Client: The target is a lipocalin-like domain-containing protein from Bacteroidia.

Target sequence: MKSLTGRWTFNEDFGFGKDEGFAEFTQIGEALTGVVVYTERIDDETPFRVQQDVEGSFDGVTFKVTGTKVELLDVEKEFEYHLDTWEGILNANNQIVGHSYDDHDCFGVFVMEPIES

Starting nanobody, numbered sequentially: QVQLQESGGGLVQPGGSLRLSCAASGFISSIRVVGWFRQAPGKEREFVAASLIRRGITNYADSVKGRFTISTDNAKNTVYLQMNSLNSGDTAVYYCAAMTGPFEDADEPEKYEYWGQGTQVTVSS

Co-folded model of the target and the binder:
């Protein structure tokens, strides 16, 4: 089974905005834990940074992680930010590709690519 | 044009709960932010809560944090304000408002382009 342990680029598009950053995962068996850290740019808003701690699974084909904790970084006004679910597959090009959603009917598409060290 | 219709106000005892609704109709595709404001007699209108609709990002006035929750039902074009642990300081006319501007301005009532007629909330023993 391919391991997703390591660092990954992260790019997401939800139509009226985009996320750019990275993810870092630790895989034990089929269990995943980690973090997704990104700058979110919503049309006409000041960009802000987000860190979501995540947990989920990878069975060698299907990837799914869900946010468990969110922090907003470098913001002057505090606001509440949703937790997301990212669901997809590891494709033949070693990319994790899929879609994202939250409990506010926001849908996105994302790609993660491995970062070699 | 956008029309906003509040409902759900009423009389409630201290410690009680109410849920306000704001139904939107008309040309709503450009609306980015929906907010709730309130005005007690003799006072200026004050910010309560707001949501960046399509992203679900929210902000609350300090006086209501932990007690009030804003949420949305996009299929019904409706925004809700769940009000828990109500006290006499929450007595006011509650207004729903909407704007096309950025969420960073959501606590500024002068930035809102559309307003509902208001619904009365009264907290009394």

Consultant: Every structure and effect on binding here is computed from a model of the interface, not measured.

Client: What does Arg55Ala do? In the binder's CDR2, Arg55 packs against target Phe14, Phe16, Ile42 and Cys106, forms salt bridges with Asp19 and Glu40, and hydrogen-bonds to Tyr81 and, through its backbone, His82.

Consultant: Predicted affinity falls sharply, and no reliable pose emerges. Alanine probably lacks both the reach and the charge for this greasy, acidic site.

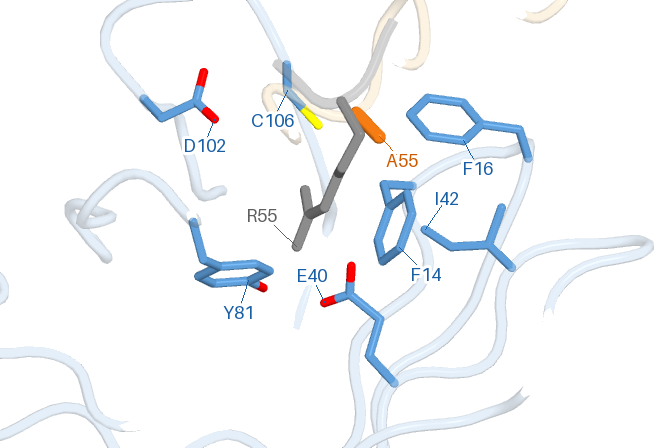
Arg55Ala near target Phe14, Phe16 and Glu40, with the old side chain gray, the new one orange and target residues blue. Here and below, any dashes link polar atoms that lie close in one sampled model; the text goes by what most predictions agree on, which may be fewer bonds.

Client: And Arg55Met, at that same site?

Consultant: It is predicted to destabilize the complex severely, again without a trustworthy pose. A long nonpolar chain seems insufficient, which points to arginine's charged, hydrogen-bonding tip.

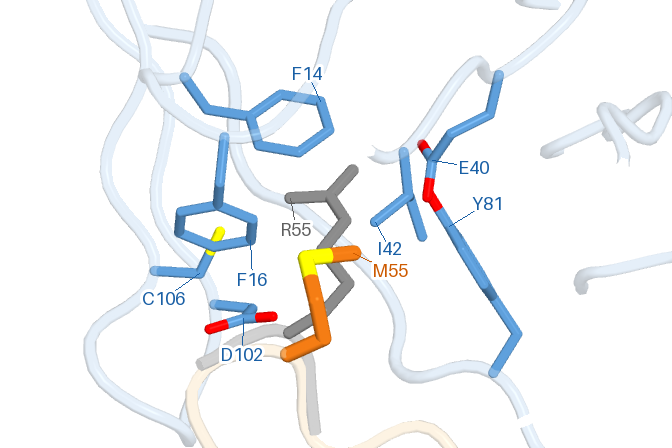
Arg55Met near target Phe16, Glu40 and Tyr81.

Client: How about Arg54Tyr? Arg54, also in CDR2, rests on target Phe16.

Consultant: The prediction is essentially unchanged, so the starting design remains the current lead. Tyrosine also rests on Phe16, apparently an even trade, and binder Gly56 gains a backbone hydrogen bond with target His82.

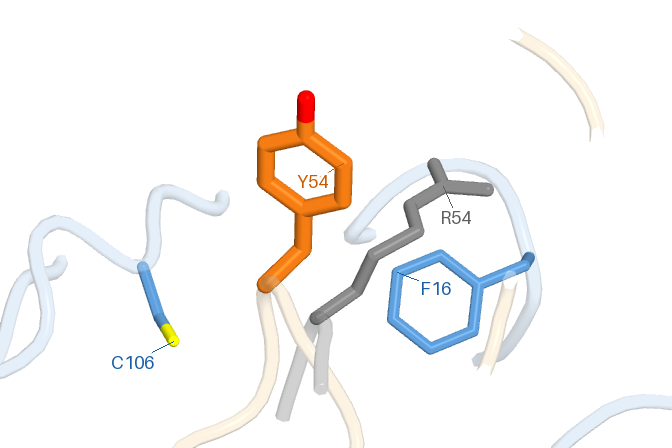
Arg54Tyr beside target Phe16 and Cys106.

Client: In CDR3, Phe103 lies against target Phe79, and its backbone hydrogen-bonds to Glu45. What about Phe103Trp?

Consultant: This variant underperforms in silico. The larger ring may not fit, but without a dependable pose that is a guess.

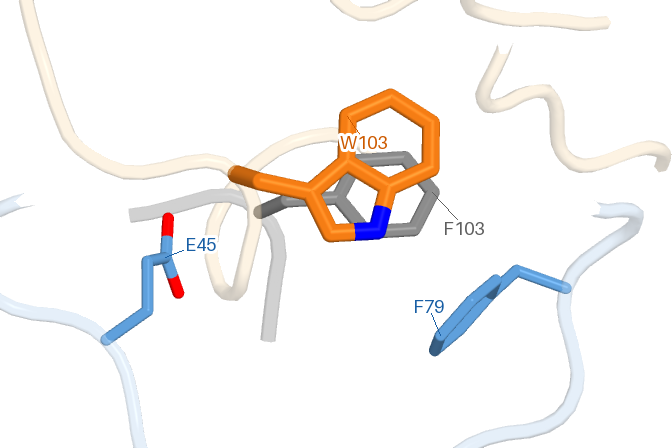
Phe103Trp near target Glu45 and Phe79.

Client: What about Ile57Met? This CDR2 isoleucine sits against target Phe48, Phe79 and Tyr81.

Consultant: The predicted effect is positive, and this becomes the current lead. Methionine keeps those aromatic partners and also reaches target Ile42, which binder Leu52 stops packing against. Binder Gly56 gains the backbone bond to target His82, and binder Pro102 meets target Glu45. A flexible, unbranched chain probably fills this hydrophobic patch better.

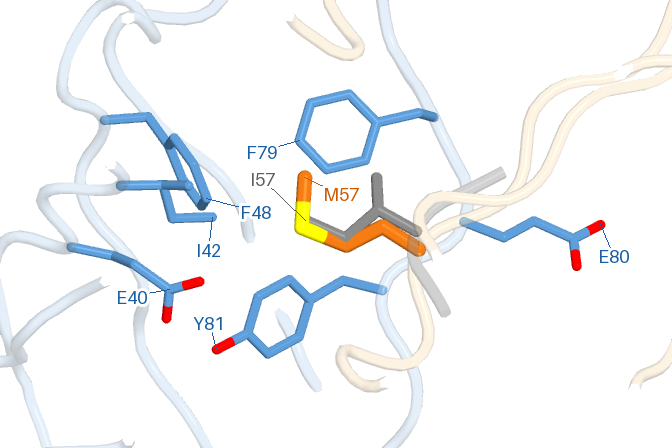
Ile57Met among target Ile42, Phe48, Phe79 and Tyr81.

Client: Suppose we add Arg54Lys. In the current lead, Arg54 only grazes target Phe16 and Phe107.

Consultant: Predicted affinity rises, so the current lead now carries Ile57Met+Arg54Lys. Lysine packs against Phe16. Binder Ser51 gains a hydrogen bond to target His104, while Arg55 adds packing on target Glu40 and a salt bridge to Asp84. Binder Asn74 and Pro102 lose contacts with target Asp105 and Glu45, respectively. The slimmer tip may let the loop settle more closely.

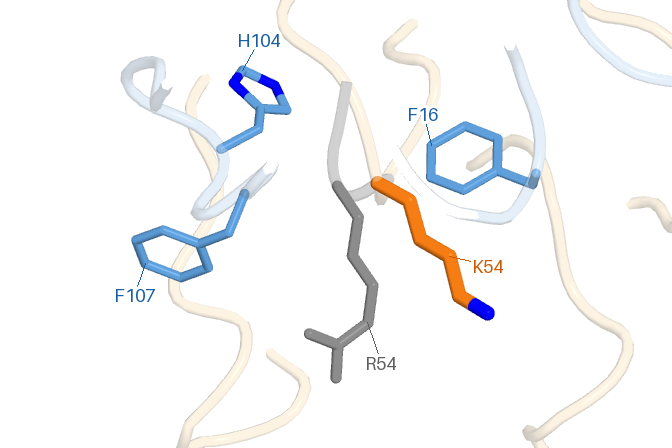
Arg54Lys near target Phe16, His104 and Phe107.

Client: And Gly56Ser? The backbone of this CDR2 glycine hydrogen-bonds to target His82 and Asp102.

Consultant: The predicted effect is negative. Serine loses both bonds and merely brushes the target. Binder Arg55 picks up bonds to His82, but the Ser51 and Arg55 contacts that arrived with Lys54 disappear. The loop may need glycine's small size or backbone freedom.

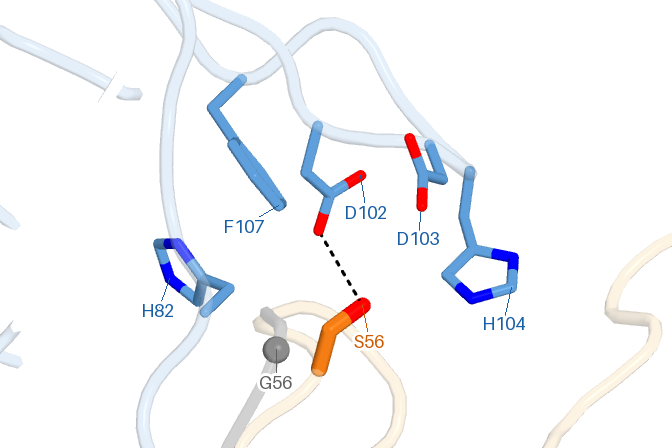
Gly56Ser near target His82, Asp102 and His104.

Client: What about Gly56Arg, replacing the same backbone-bonded glycine?

Consultant: It underperforms the current lead in silico. Arginine forms salt bridges with target Asp102 and Asp105 and packs against His82 and His104, yet the backbone bonds vanish, as do the same Ser51 and Arg55 contacts. Complementary charge apparently cannot make up for losing glycine's fit.

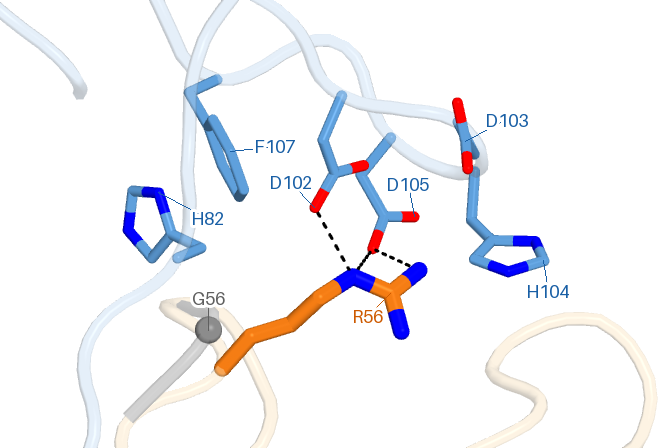
Gly56Arg near target His82, Asp102 and Asp105.

Client: Asn59 in CDR2 makes only glancing contact with target Glu78 and Phe79. How does Asn59His fare?

Consultant: Predicted affinity falls. Histidine hydrogen-bonds to the Glu78 backbone, and binder Ile53 and Thr72 bond to target His104, but those Ser51 and Arg55 contacts go again. They drop out with quite different edits, so they offer no specific explanation here.

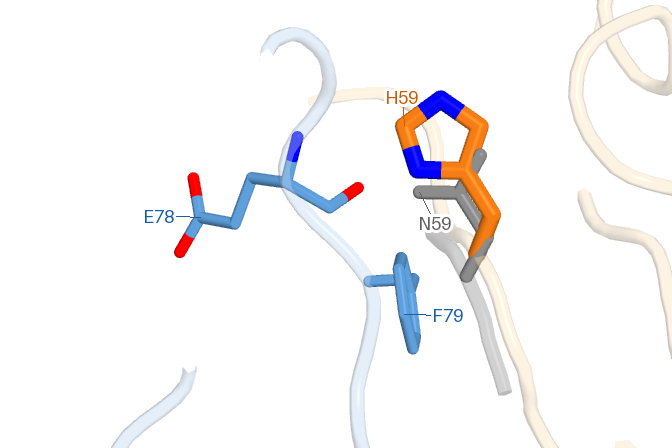
Asn59His beside target Glu78 and Phe79.

Client: What happens with Lys54Ser, where lysine lies against target Phe16?

Consultant: The predicted effect is strongly negative. Serine still touches Phe16, but binder Gly56 loses its backbone bond with target His82, Ser51 its bond to His104, and Arg55 its bridge to Asp84. A short side chain may support the loop less well.

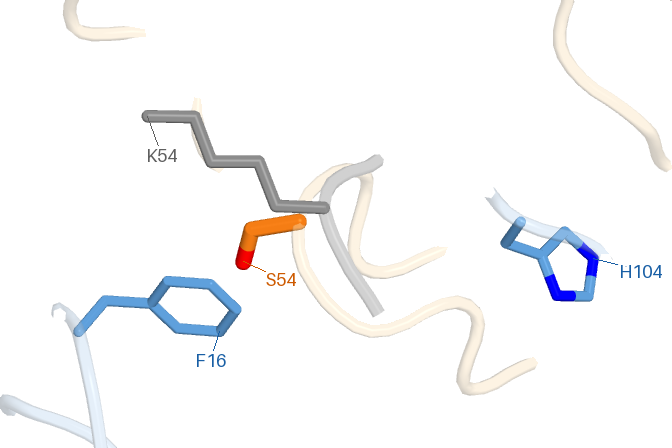
Lys54Ser near target Phe16 and His104.

Client: And Leu52Ser? This CDR2 leucine now just skims target Ile42 and His104.

Consultant: It is predicted to destabilize the complex. Serine retains only a faint touch on His104, and binder Arg32 loses its hydrogen bond to the target Asp43 backbone, among other shifts. Leucine's bulk may help shape the binder's surface despite its light contact.

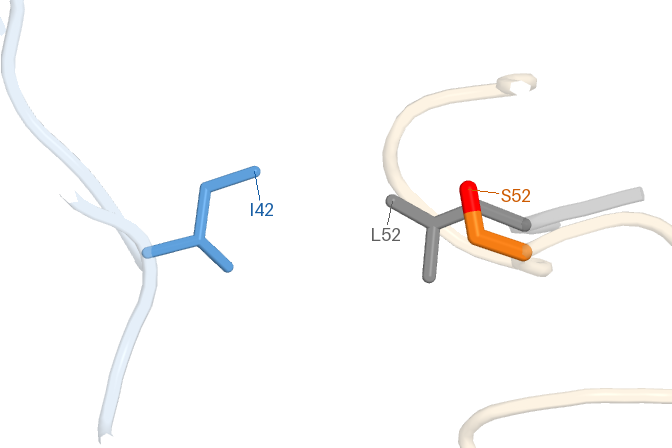
Leu52Ser beside target Ile42.

Client: What does Phe103Leu do where the binder's ring meets target Phe79?

Consultant: Predicted affinity drops steeply. Leucine keeps both the Phe79 packing and the backbone bond to target Glu45, so the contacts alone do not explain the size of the drop. A flat aromatic ring may suit Phe79 better than a branched chain.

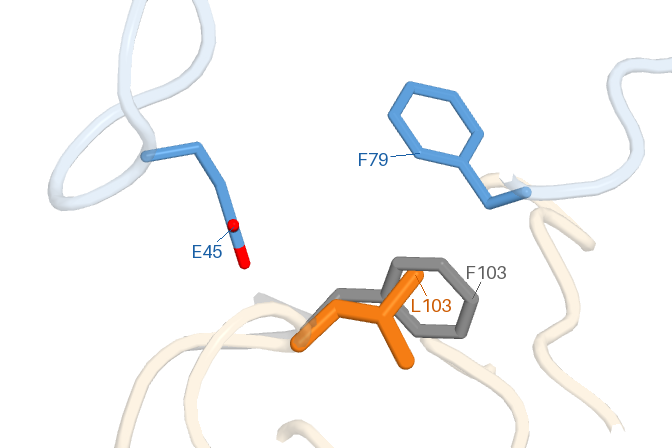
Phe103Leu near target Glu45 and Phe79.

Client: Thr58 in CDR2 pairs backbone to backbone with target Glu80 and hydrogen-bonds to His82. What about Thr58Gln?

Consultant: This variant underperforms in silico. The backbone pairing survives, but the His82 bond is lost. Glutamine is polar too, but probably too long to stand in for threonine's hydroxyl.

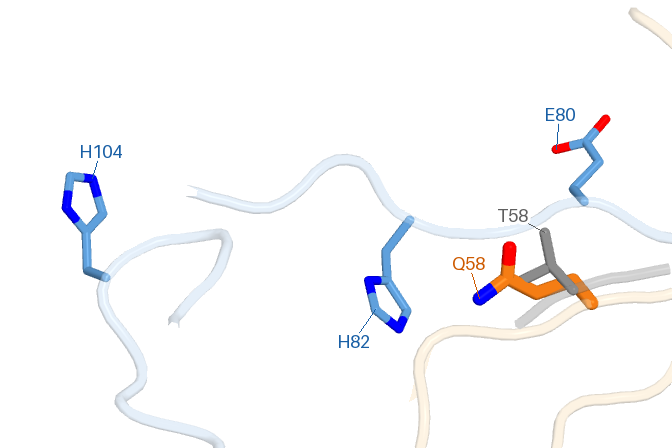
Thr58Gln near target Glu80, His82 and His104.

Client: And Phe103Gly, removing the side chain that rests on target Phe79?

Consultant: The complex is predicted to be much less stable. The backbone bond to target Glu45 persists, but position 103 no longer covers Phe79. Binder Asn59 now packs there, and Lys54 bridges to target Asp43, seemingly poor compensation. With the tryptophan and leucine results, this suggests a need for phenylalanine's particular size and shape.

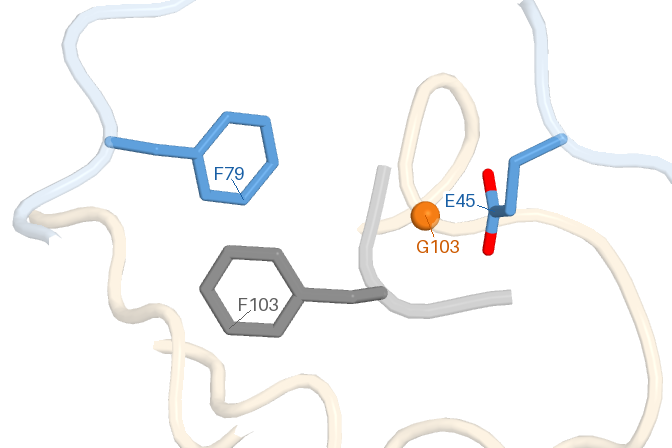
Phe103Gly near target Glu45 and Phe79.

Client: How about Thr58Lys, at the threonine bonded to target Glu80 and His82?

Consultant: The predicted effect is negative. Like glutamine, lysine keeps the backbone pairing and loses the His82 bond, and it forms no salt bridge with Glu80. A short hydroxyl-bearing side chain seems the better match.

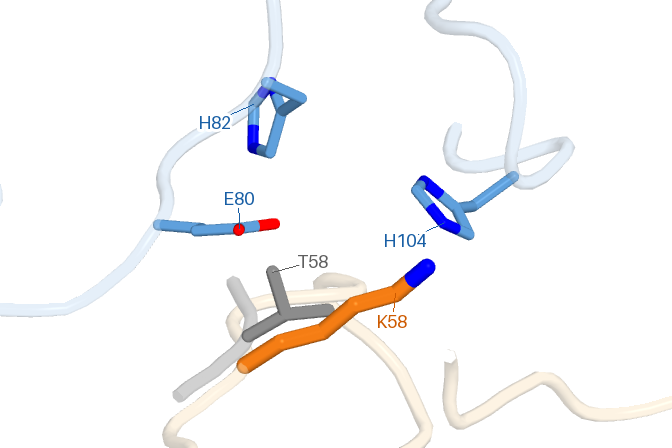
Thr58Lys near target Glu80, His82 and His104.

Client: What about Lys54Val, again opposite target Phe16?

Consultant: It underperforms by a wide margin in silico. Valine still meets Phe16, but binder Arg55 loses its salt bridge to target Asp19, and framework residues Thr72 and Asn74 lose contact with target His104. Every residue tried at 54 can touch Phe16, so the difference may lie in length and how it positions the neighboring arginine.

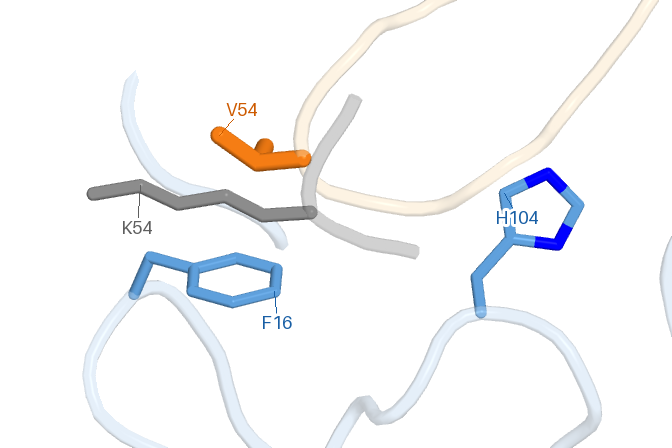
Lys54Val near target Phe16 and His104.

Client: Which design comes out best overall?

Consultant: The one carrying Ile57Met+Arg54Lys. It far outperforms the starting nanobody in silico, though its modelled interface is only moderately confident.

Final sequence: QVQLQESGGGLVQPGGSLRLSCAASGFISSIRVVGWFRQAPGKEREFVAASLIKRGMTNYADSVKGRFTISTDNAKNTVYLQMNSLNSGDTAVYYCAAMTGPFEDADEPEKYEYWGQGTQVTVSS

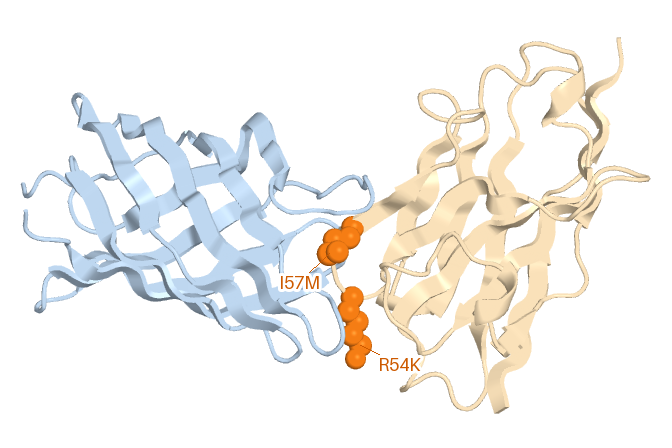
The final complex, with the target pale blue, the binder pale orange and the side chains of Lys54 and Met57 as orange spheres.

Client: So what does this target want from a binder?

Consultant: The predictions favor an interface centered on CDR2. Binder position 55 wants arginine, lying along target Phe14, Phe16 and Cys106 and pairing with Asp19, Glu40, Asp84 and Asp102. Position 57 favors flexible, hydrophobic methionine against target Ile42, Phe48, Phe79 and Tyr81. Position 54 favors a long side chain beside target Phe16, with lysine the best of those tried. Gly56 and Thr58 hold the loop against target His82 and Glu80, and in CDR3, position 103 favors phenylalanine on target Phe79.

Around that core, binder Arg32 pairs with target Glu45, and binder Asp107 and Glu108 with target Lys77, though no edit tests those pairs.

The predictions argue against uncharged replacements at 55, short residues at 54, adding a side chain at 56, long ones at 58, and shrinking or enlarging Phe103. Even lightly touching Leu52 and Asn59 do better than their tested replacements. In these models, a new salt bridge or hydrogen bond is no gain if it unsettles the fit already there.